A tryptophan in a surface loop was the landmark of this site on the target, a glutaredoxin family protein from a Gammaproteobacteria bacterium. The binder was an 89-residue minibinder that met it with two helices.

Target sequence: MASFWFSSLNKLILLTGKDCPLCDKAKSLFAEIDIGQLKLEELDIYSKRLYLDKYWDKIPVVLLQEKELCWPFESKDILEILDRNIKEI

Starting binder: GGHNHQSQRRRRQEREILEARKAQAANVLEFNPKELVELRLQIARARAEIAAAPSEEARLELREAEAMFRYVQRLYRELSRRYRRMLSQ

Computed backbone of the complex, before any changes:
């Protein structure tokens, strides 16, 4: 009986797509911050129909559990979503 | 407000986002026809399988592929209309 957190609780997902200069800017923001023990996973919206349909006009998008952070955002916005997630655990 | 530099920065960011969304819409419009071709091939294979060895599993797979084809076809039409509106903005 596992009491460990699932990998989805430890993941930040960055939704990206091809030909997305804004996505490159979002990746640069993550280079500026410490996400602690979370794992950043980049996910191409073209890999899943549902992601493509929902997010093609919103990328780059940061997902953490149930929270969405859509462009535009800055490093401080990412840090704020990280801090709120920790406090809710 | 009354600060020209802040207003110019905001306008440039808004324009950058709009152009990024137009580019992503164009990419999705190119992607959808390719997916429709793959789904048509999947449907043809499923029909051939049913003709050779009918099964309820094979019929379900055919119905699922046909439903996905109609879904993607509808999304392609909707995105085409939306893209034309974006070009006029």
């Amino acid at each position: 009986m596992a009491s460990f957190w699932f990998s989805s609780l430890n993941k930040l997902i960055l939704l990206t797509g091809k030909d997305c200069p804004l996505c490159d800017k979002a990746k640069s923001l993550f280079a500026e911050i410490d996400i602690g023990q979370l794992k950043l996973e980049e996910l191409d919206i073209y890999s899943k129909r549902l992601y493509l349909d929902k997010y093609w006009d919103k990328i780059p998008v940061v997902l953490l559990q149930e929270k969405e952070l859509c462009w535009p955002f800055e490093s401080k916005d990412i840090l704020e979503i990280l801090d709120r997630n920790i406090k809710e655990i | 407000g009354g600060h020209n530099h802040q207003s110019q920065r905001r306008r440039r960011q808004e324009r950058e986002i709009l152009e990024a969304r137009k580019a992503q819409a164009a990419n999705v419009l190119e992607f959808n026809p390719k997916e429709l071709v793959e789904l048509r091939l999947q449907i043809a294979r499923a029909r051939a399988e049913i003709a050779a060895a009918p099964s309820e599993e094979a019929r379900l797979e055919l119905r699922e592929a046909e439903a996905m084809f109609r879904y993607v076809q509808r999304l392609y039409r909707e995105l085409s209309r939306r893209y034309r509106r974006m070009l006029s903005q």

Every structure and every change in binding described here was a prediction, and none was measured.

At the outset, the binder's Ala25 and Val28 in the first helix and Leu79, Arg82 and Met86 in the second gathered around that tryptophan, the target's Trp56.

The first mutant had glutamine in place of the binder's Arg21, alanine in place of Gln24 and tyrosine in place of Arg82. Its predicted binding strength seemed far lower than the starting design's. Arg21 had hydrogen-bonded to the target's backbone at Asp57, Lys58 and Ile59, and Gln24 at Lys18 and Asp19, while Arg82 had formed a salt bridge with target Asp57. The mutant could not be placed reliably, perhaps because shorter side chains could not reach those loops. The starting design was kept.

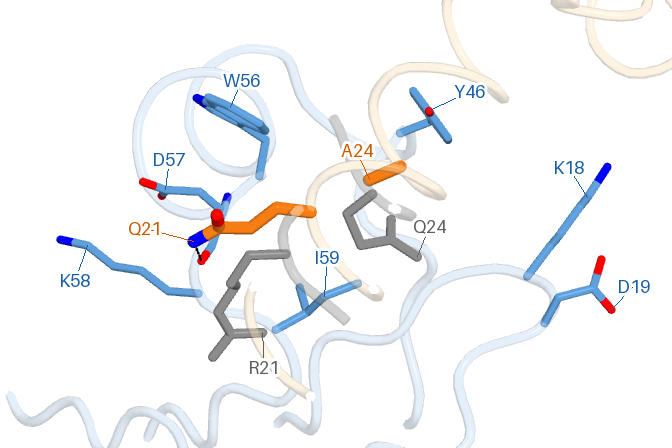
Glutamine in place of Arg21 and alanine in place of Gln24, with old side chains gray, new ones orange and target residues, including Asp19, Tyr46 and Asp57, blue. Here and below, any dashes link polar atoms that lie close in one sampled model; some don't hold up in repeat predictions, and the text doesn't count them.

With arginine in place of Lys34, histidine in place of Tyr71 and isoleucine in place of Val72, binding was expected to be better. On the second helix, His71 kept the hydrogen bond to target Asp53 with a smaller ring, and the bulkier Ile72 still rested against target Arg49. Arg34 approached the like-charged target Lys18, and the binder lost Glu35's salt bridge to target Arg49 and Met86's contact with target Trp56. These contacts did not explain the gain. All three swaps were carried forward in the best design so far.

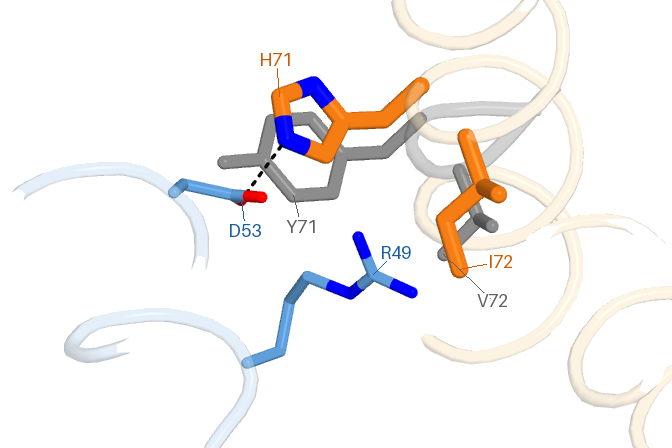
Histidine in place of Tyr71 and isoleucine in place of Val72, beside target Arg49 and Asp53.

By the model's reckoning, isoleucine in place of Val28, arginine in place of Ile72 and isoleucine in place of Leu79 made a weaker binder than the best design so far. Arg72 gained a salt bridge to target Asp53, and both new isoleucines touched target Trp56. However, position 28 traded the target's Tyr46 for Leu52, and binder Gln24 lost its hydrogen bonds to the target, which may have outweighed the new bridge.

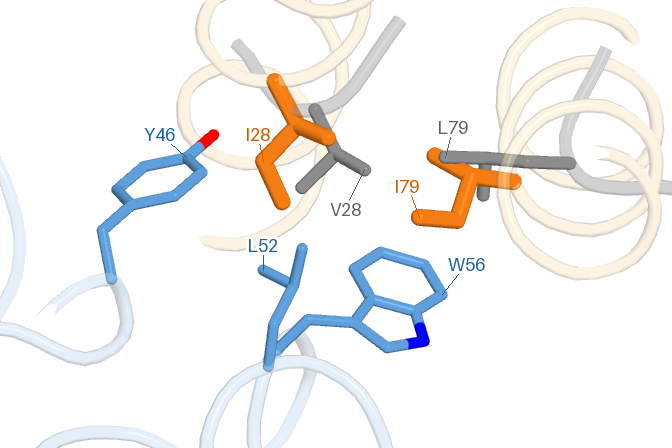
Isoleucine in place of both Val28 and Leu79, beside target Tyr46, Leu52 and Trp56.

Next came arginine in place of Asn27, which tended to worsen predicted binding greatly. This first-helix asparagine had leaned on target Lys18 and hydrogen-bonded to target Asp19. Arginine gave up the former contact, but lay against the aspartate and bonded to its backbone, while binder Glu35 regained its salt bridge. Nothing in this exchange clearly accounted for so large a drop.

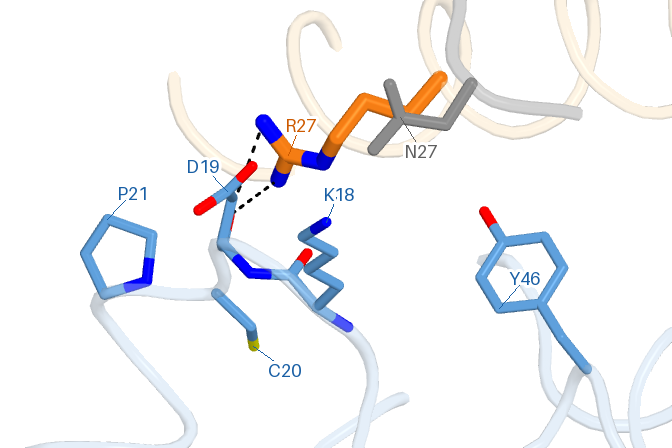
Arginine in place of Asn27, near target Lys18, Asp19 and Tyr46.

Arginine in place of Phe31, glutamine in place of Met68 and alanine in place of Arg82 were evaluated together, and the computed call was strongly unfavorable. Phe31 had covered the target's Tyr46 and Leu52, Met68 had touched its Arg49, and Arg82 had engaged its Trp56 and Asp57. No trustworthy complex emerged, plausibly because two hydrophobic contacts turned polar just as a salt bridge was removed.

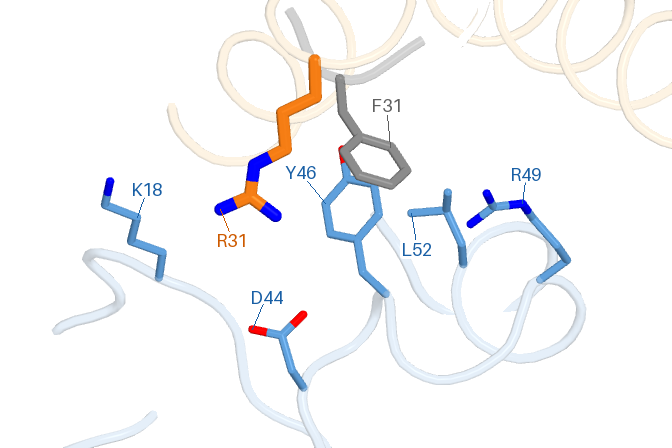
Arginine in place of Phe31, near target Tyr46, Arg49 and Leu52.

For methionine in place of Ile17, glutamate in place of Arg21 and leucine in place of Phe31, predicted affinity went down sharply. Ile17 had sat against the target's Trp71 and Pro72, but the mutant's contacts were uncertain. A glutamate side chain cannot donate arginine's hydrogen bonds and might repel target Asp57, although that swap was not tested alone.

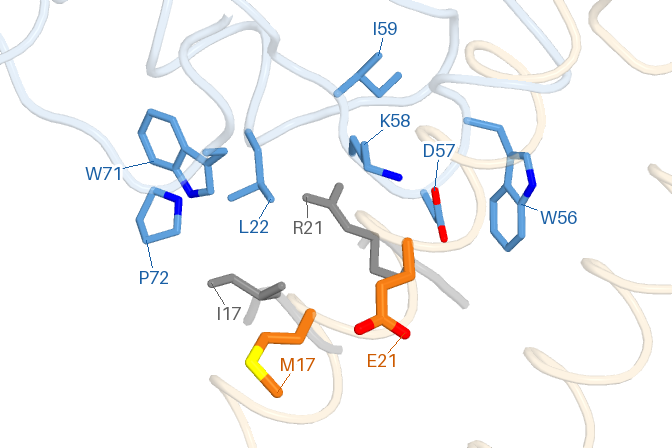
Glutamate in place of Arg21 and methionine in place of Ile17, overlaid on the earlier pose near target Asp57, Trp71 and Pro72.

With isoleucine in place of Arg21, alanine in place of Val28 and aspartate in place of Phe31, modelled binding strength seemed far below that of the best design so far. No dependable binding mode was found. Isoleucine offered no side-chain hydrogen bonds, and the other swaps presumably stripped hydrophobic cover from target Tyr46.

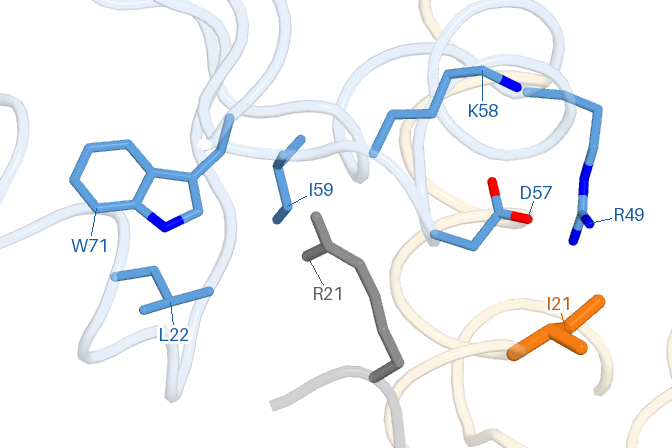
Isoleucine in place of Arg21, overlaid on the earlier pose near target Asp57, Lys58 and Ile59.

Given phenylalanine in place of Ala25, serine in place of Glu35 and arginine in place of Leu79, binding was predicted to be much poorer. Glu35 had only grazed target Arg49, whereas Ala25 and Leu79 had both lain against target Trp56. A large ring and a new charge might have crowded that tryptophan, but the mutant's placement was too doubtful to tell.

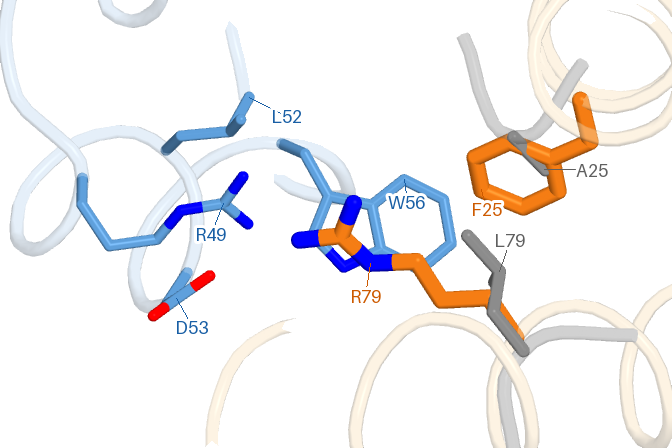
Arginine in place of Leu79 and phenylalanine in place of Ala25, overlaid on the earlier pose near target Asp53 and Trp56.

The model reckoned that alanine in place of Glu16, glutamine in place of Ile17 and valine in place of Phe31 gave a far weaker binder. Glu16 had touched the target's Leu22 and paired with its Lys25. The complex could not be modelled with confidence, possibly because a polar residue at 17 and a smaller one at 31 eroded two separate hydrophobic contacts along the first helix.

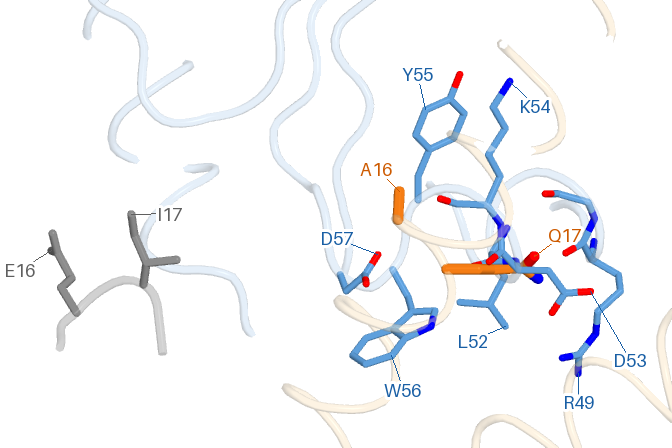
Glutamine in place of Ile17 and alanine in place of Glu16, overlaid on the earlier pose, with target residues including Arg49, Leu52 and Trp56.

Then came valine in place of Ala23, which tended to improve predicted binding. The alanine, in the first helix, had made no consistent contact, and valine merely brushed target Asp19. Binder Val28 exchanged its packing against target Tyr46 for a backbone hydrogen bond, while binder Gln24 lost its bond to that tyrosine. The helix may have settled differently, but the contacts gave no clear reason for the gain. Val23 was kept.

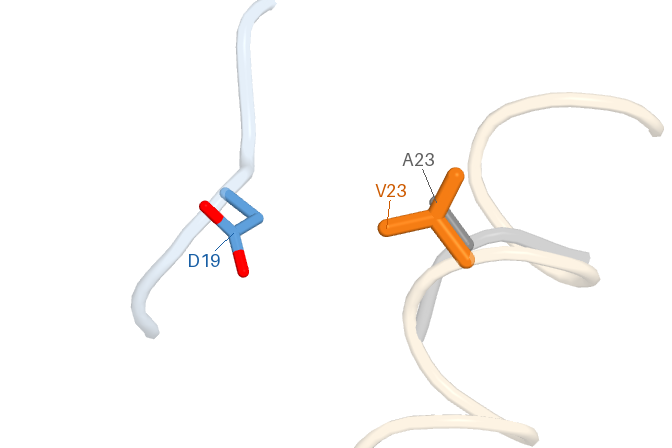
Valine in place of Ala23, beside target Asp19.

Threonine in place of both Ile17 and Gln24, with glycine in place of Val28, was evaluated, and the prediction was strongly unfavorable. The mutant had no reliable position on the target. Threonine was probably too short to reach the target backbone as Gln24 had, and glycine, which tends to loosen helices, left no side chain to meet target Trp56.

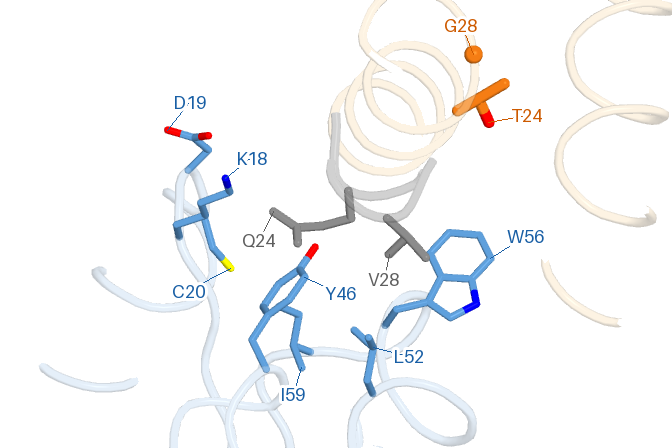
Threonine in place of Gln24 and glycine in place of Val28, overlaid on the earlier pose near target Lys18, Tyr46 and Trp56.

With arginine in place of Asn27, aspartate in place of Asn32 and lysine in place of Pro33, predicted affinity went up. Asp32 turned a hydrogen bond with target Arg49 into a salt bridge. Arg27 formed another with target Asp19, despite the positive target Lys18 nearby. Lys33 made no steady contact, though replacing proline may have eased the helix. Binder Gln24 regained its bond to target Tyr46 and lost the one to target Asp19.

All three swaps joined the best design so far. Since Arg27 had fared badly alone, its companions or the earlier Val23 probably altered or offset its effect.

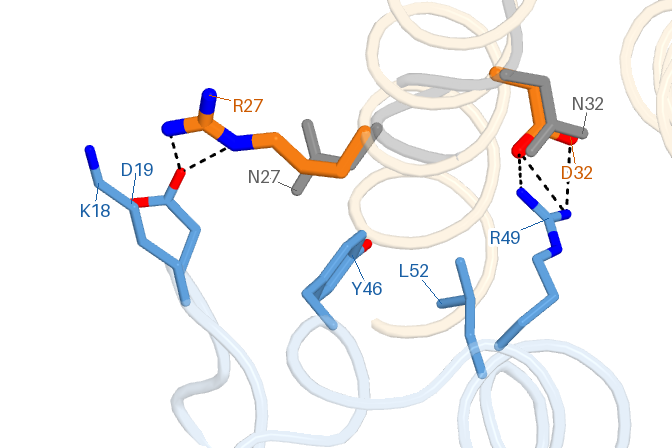
Arginine in place of Asn27 and aspartate in place of Asn32, near target Lys18, Asp19 and Arg49.

For isoleucine in place of Arg27, computed binding strength seemed level with the best design so far. Isoleucine lay against the target's Lys18, Asp19 and Tyr46. Added packing and relief from charge repulsion may have balanced the lost salt bridge. Arg27 stayed.

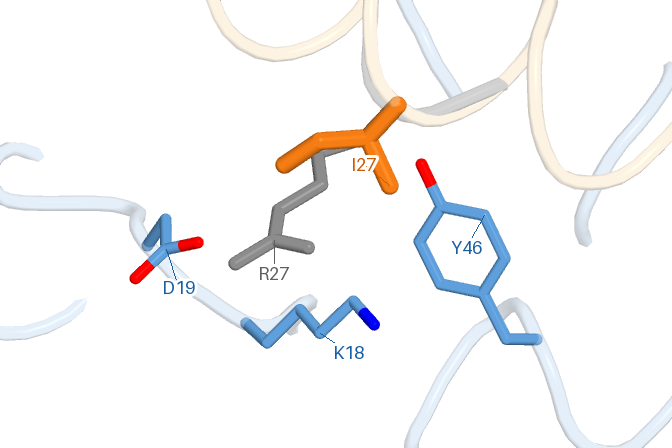
Isoleucine in place of Arg27, beside target Lys18, Asp19 and Tyr46.

With lysine in place of Gln13, binding was expected to be comparable. Glutamine had rested on target Pro72, whereas lysine only skimmed target Glu74, and binder Arg27 no longer sat close to the charge of target Lys18. This edge of the interface appeared tolerant, and Gln13 was retained.

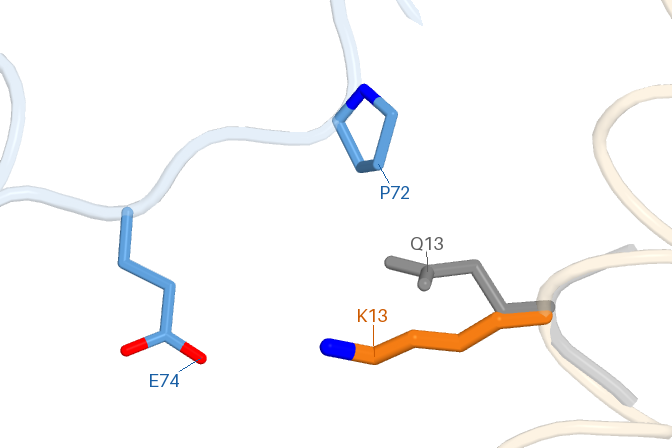
Lysine in place of Gln13, near target Pro72 and Glu74.

By the model's reckoning, arginine in place of Glu16 gave about as good a binder as the best design so far. The swap lost contact with target Leu22 and replaced the salt bridge to target Lys25 with a pair of like charges. Binder Met68 also parted from target Arg49. The bridge evidently contributed little, as is common for those exposed to water, but the swap was not adopted.

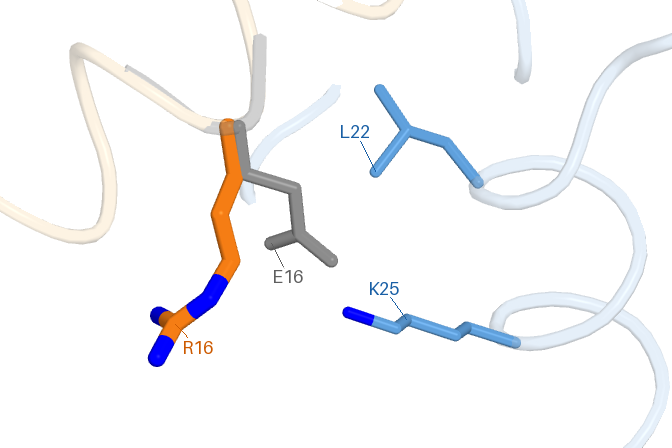
Arginine in place of Glu16, near target Leu22 and Lys25.

Another mutant combined proline in place of Ala20, phenylalanine in place of Leu79 and histidine in place of Arg82, which tended to worsen predicted binding greatly. Pro20 still touched target Leu22, and Phe79 and His82 still met target Trp56, but the salt bridge to target Asp57 was gone. The binder's Gln13 and Glu16 also lost their contacts, suggesting that proline had distorted the first helix, although no single swap could be blamed.

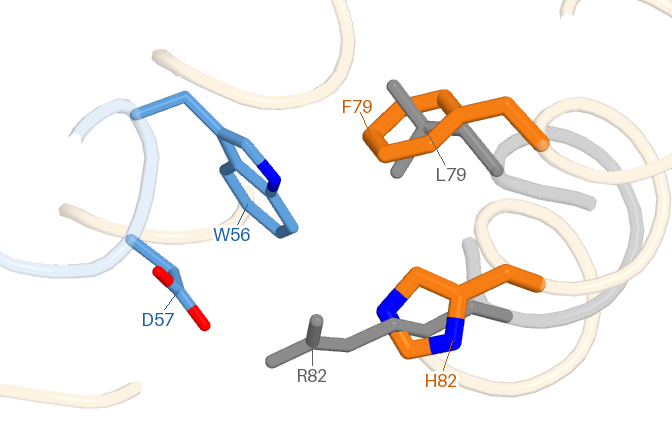
Histidine in place of Arg82 and phenylalanine in place of Leu79, beside target Trp56 and Asp57.

The best design overall carried Val23, Arg27, Asp32, Lys33, Arg34, His71 and Ile72. It was predicted to bind far better than the start, with a confidently modelled interface.

Final binder: GGHNHQSQRRRRQEREILEARKVQAARVLEFDKRELVELRLQIARARAEIAAAPSEEARLELREAEAMFRHIQRLYRELSRRYRRMLSQ

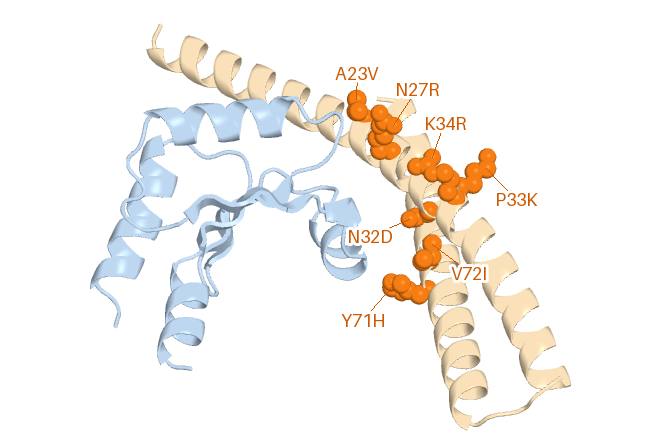
The whole final complex, with the target pale blue, the binder pale orange and side chains that differ from the start as orange spheres.

The predictions favored a binder that preserved its central contacts. These included arginine at 21 and glutamine at 24 to hydrogen-bond with the target's loop backbones, isoleucine at 17 against its Trp71 and Pro72, and phenylalanine at 31 over its Tyr46 and Leu52. Around target Trp56, they favored a small Ala25, aliphatic Val28 and Leu79, and an Arg82 that also paired with target Asp57. These positions were only changed in groups, so their individual roles remained inferences.

The predicted gains came around that core, from valine at 23 and from combinations that included an acidic residue at 32 and isoleucine at 72 facing target Arg49, and histidine at 71 facing target Asp53. Binder positions 13 and 16 each tolerated a positive charge, while 27 appeared to depend on its neighbors. The predictions argued against combinations that removed the backbone hydrogen bonds, shrank or charged the hydrophobic contacts, added bulk beside the tryptophan, or put proline or glycine in the middle of the first helix.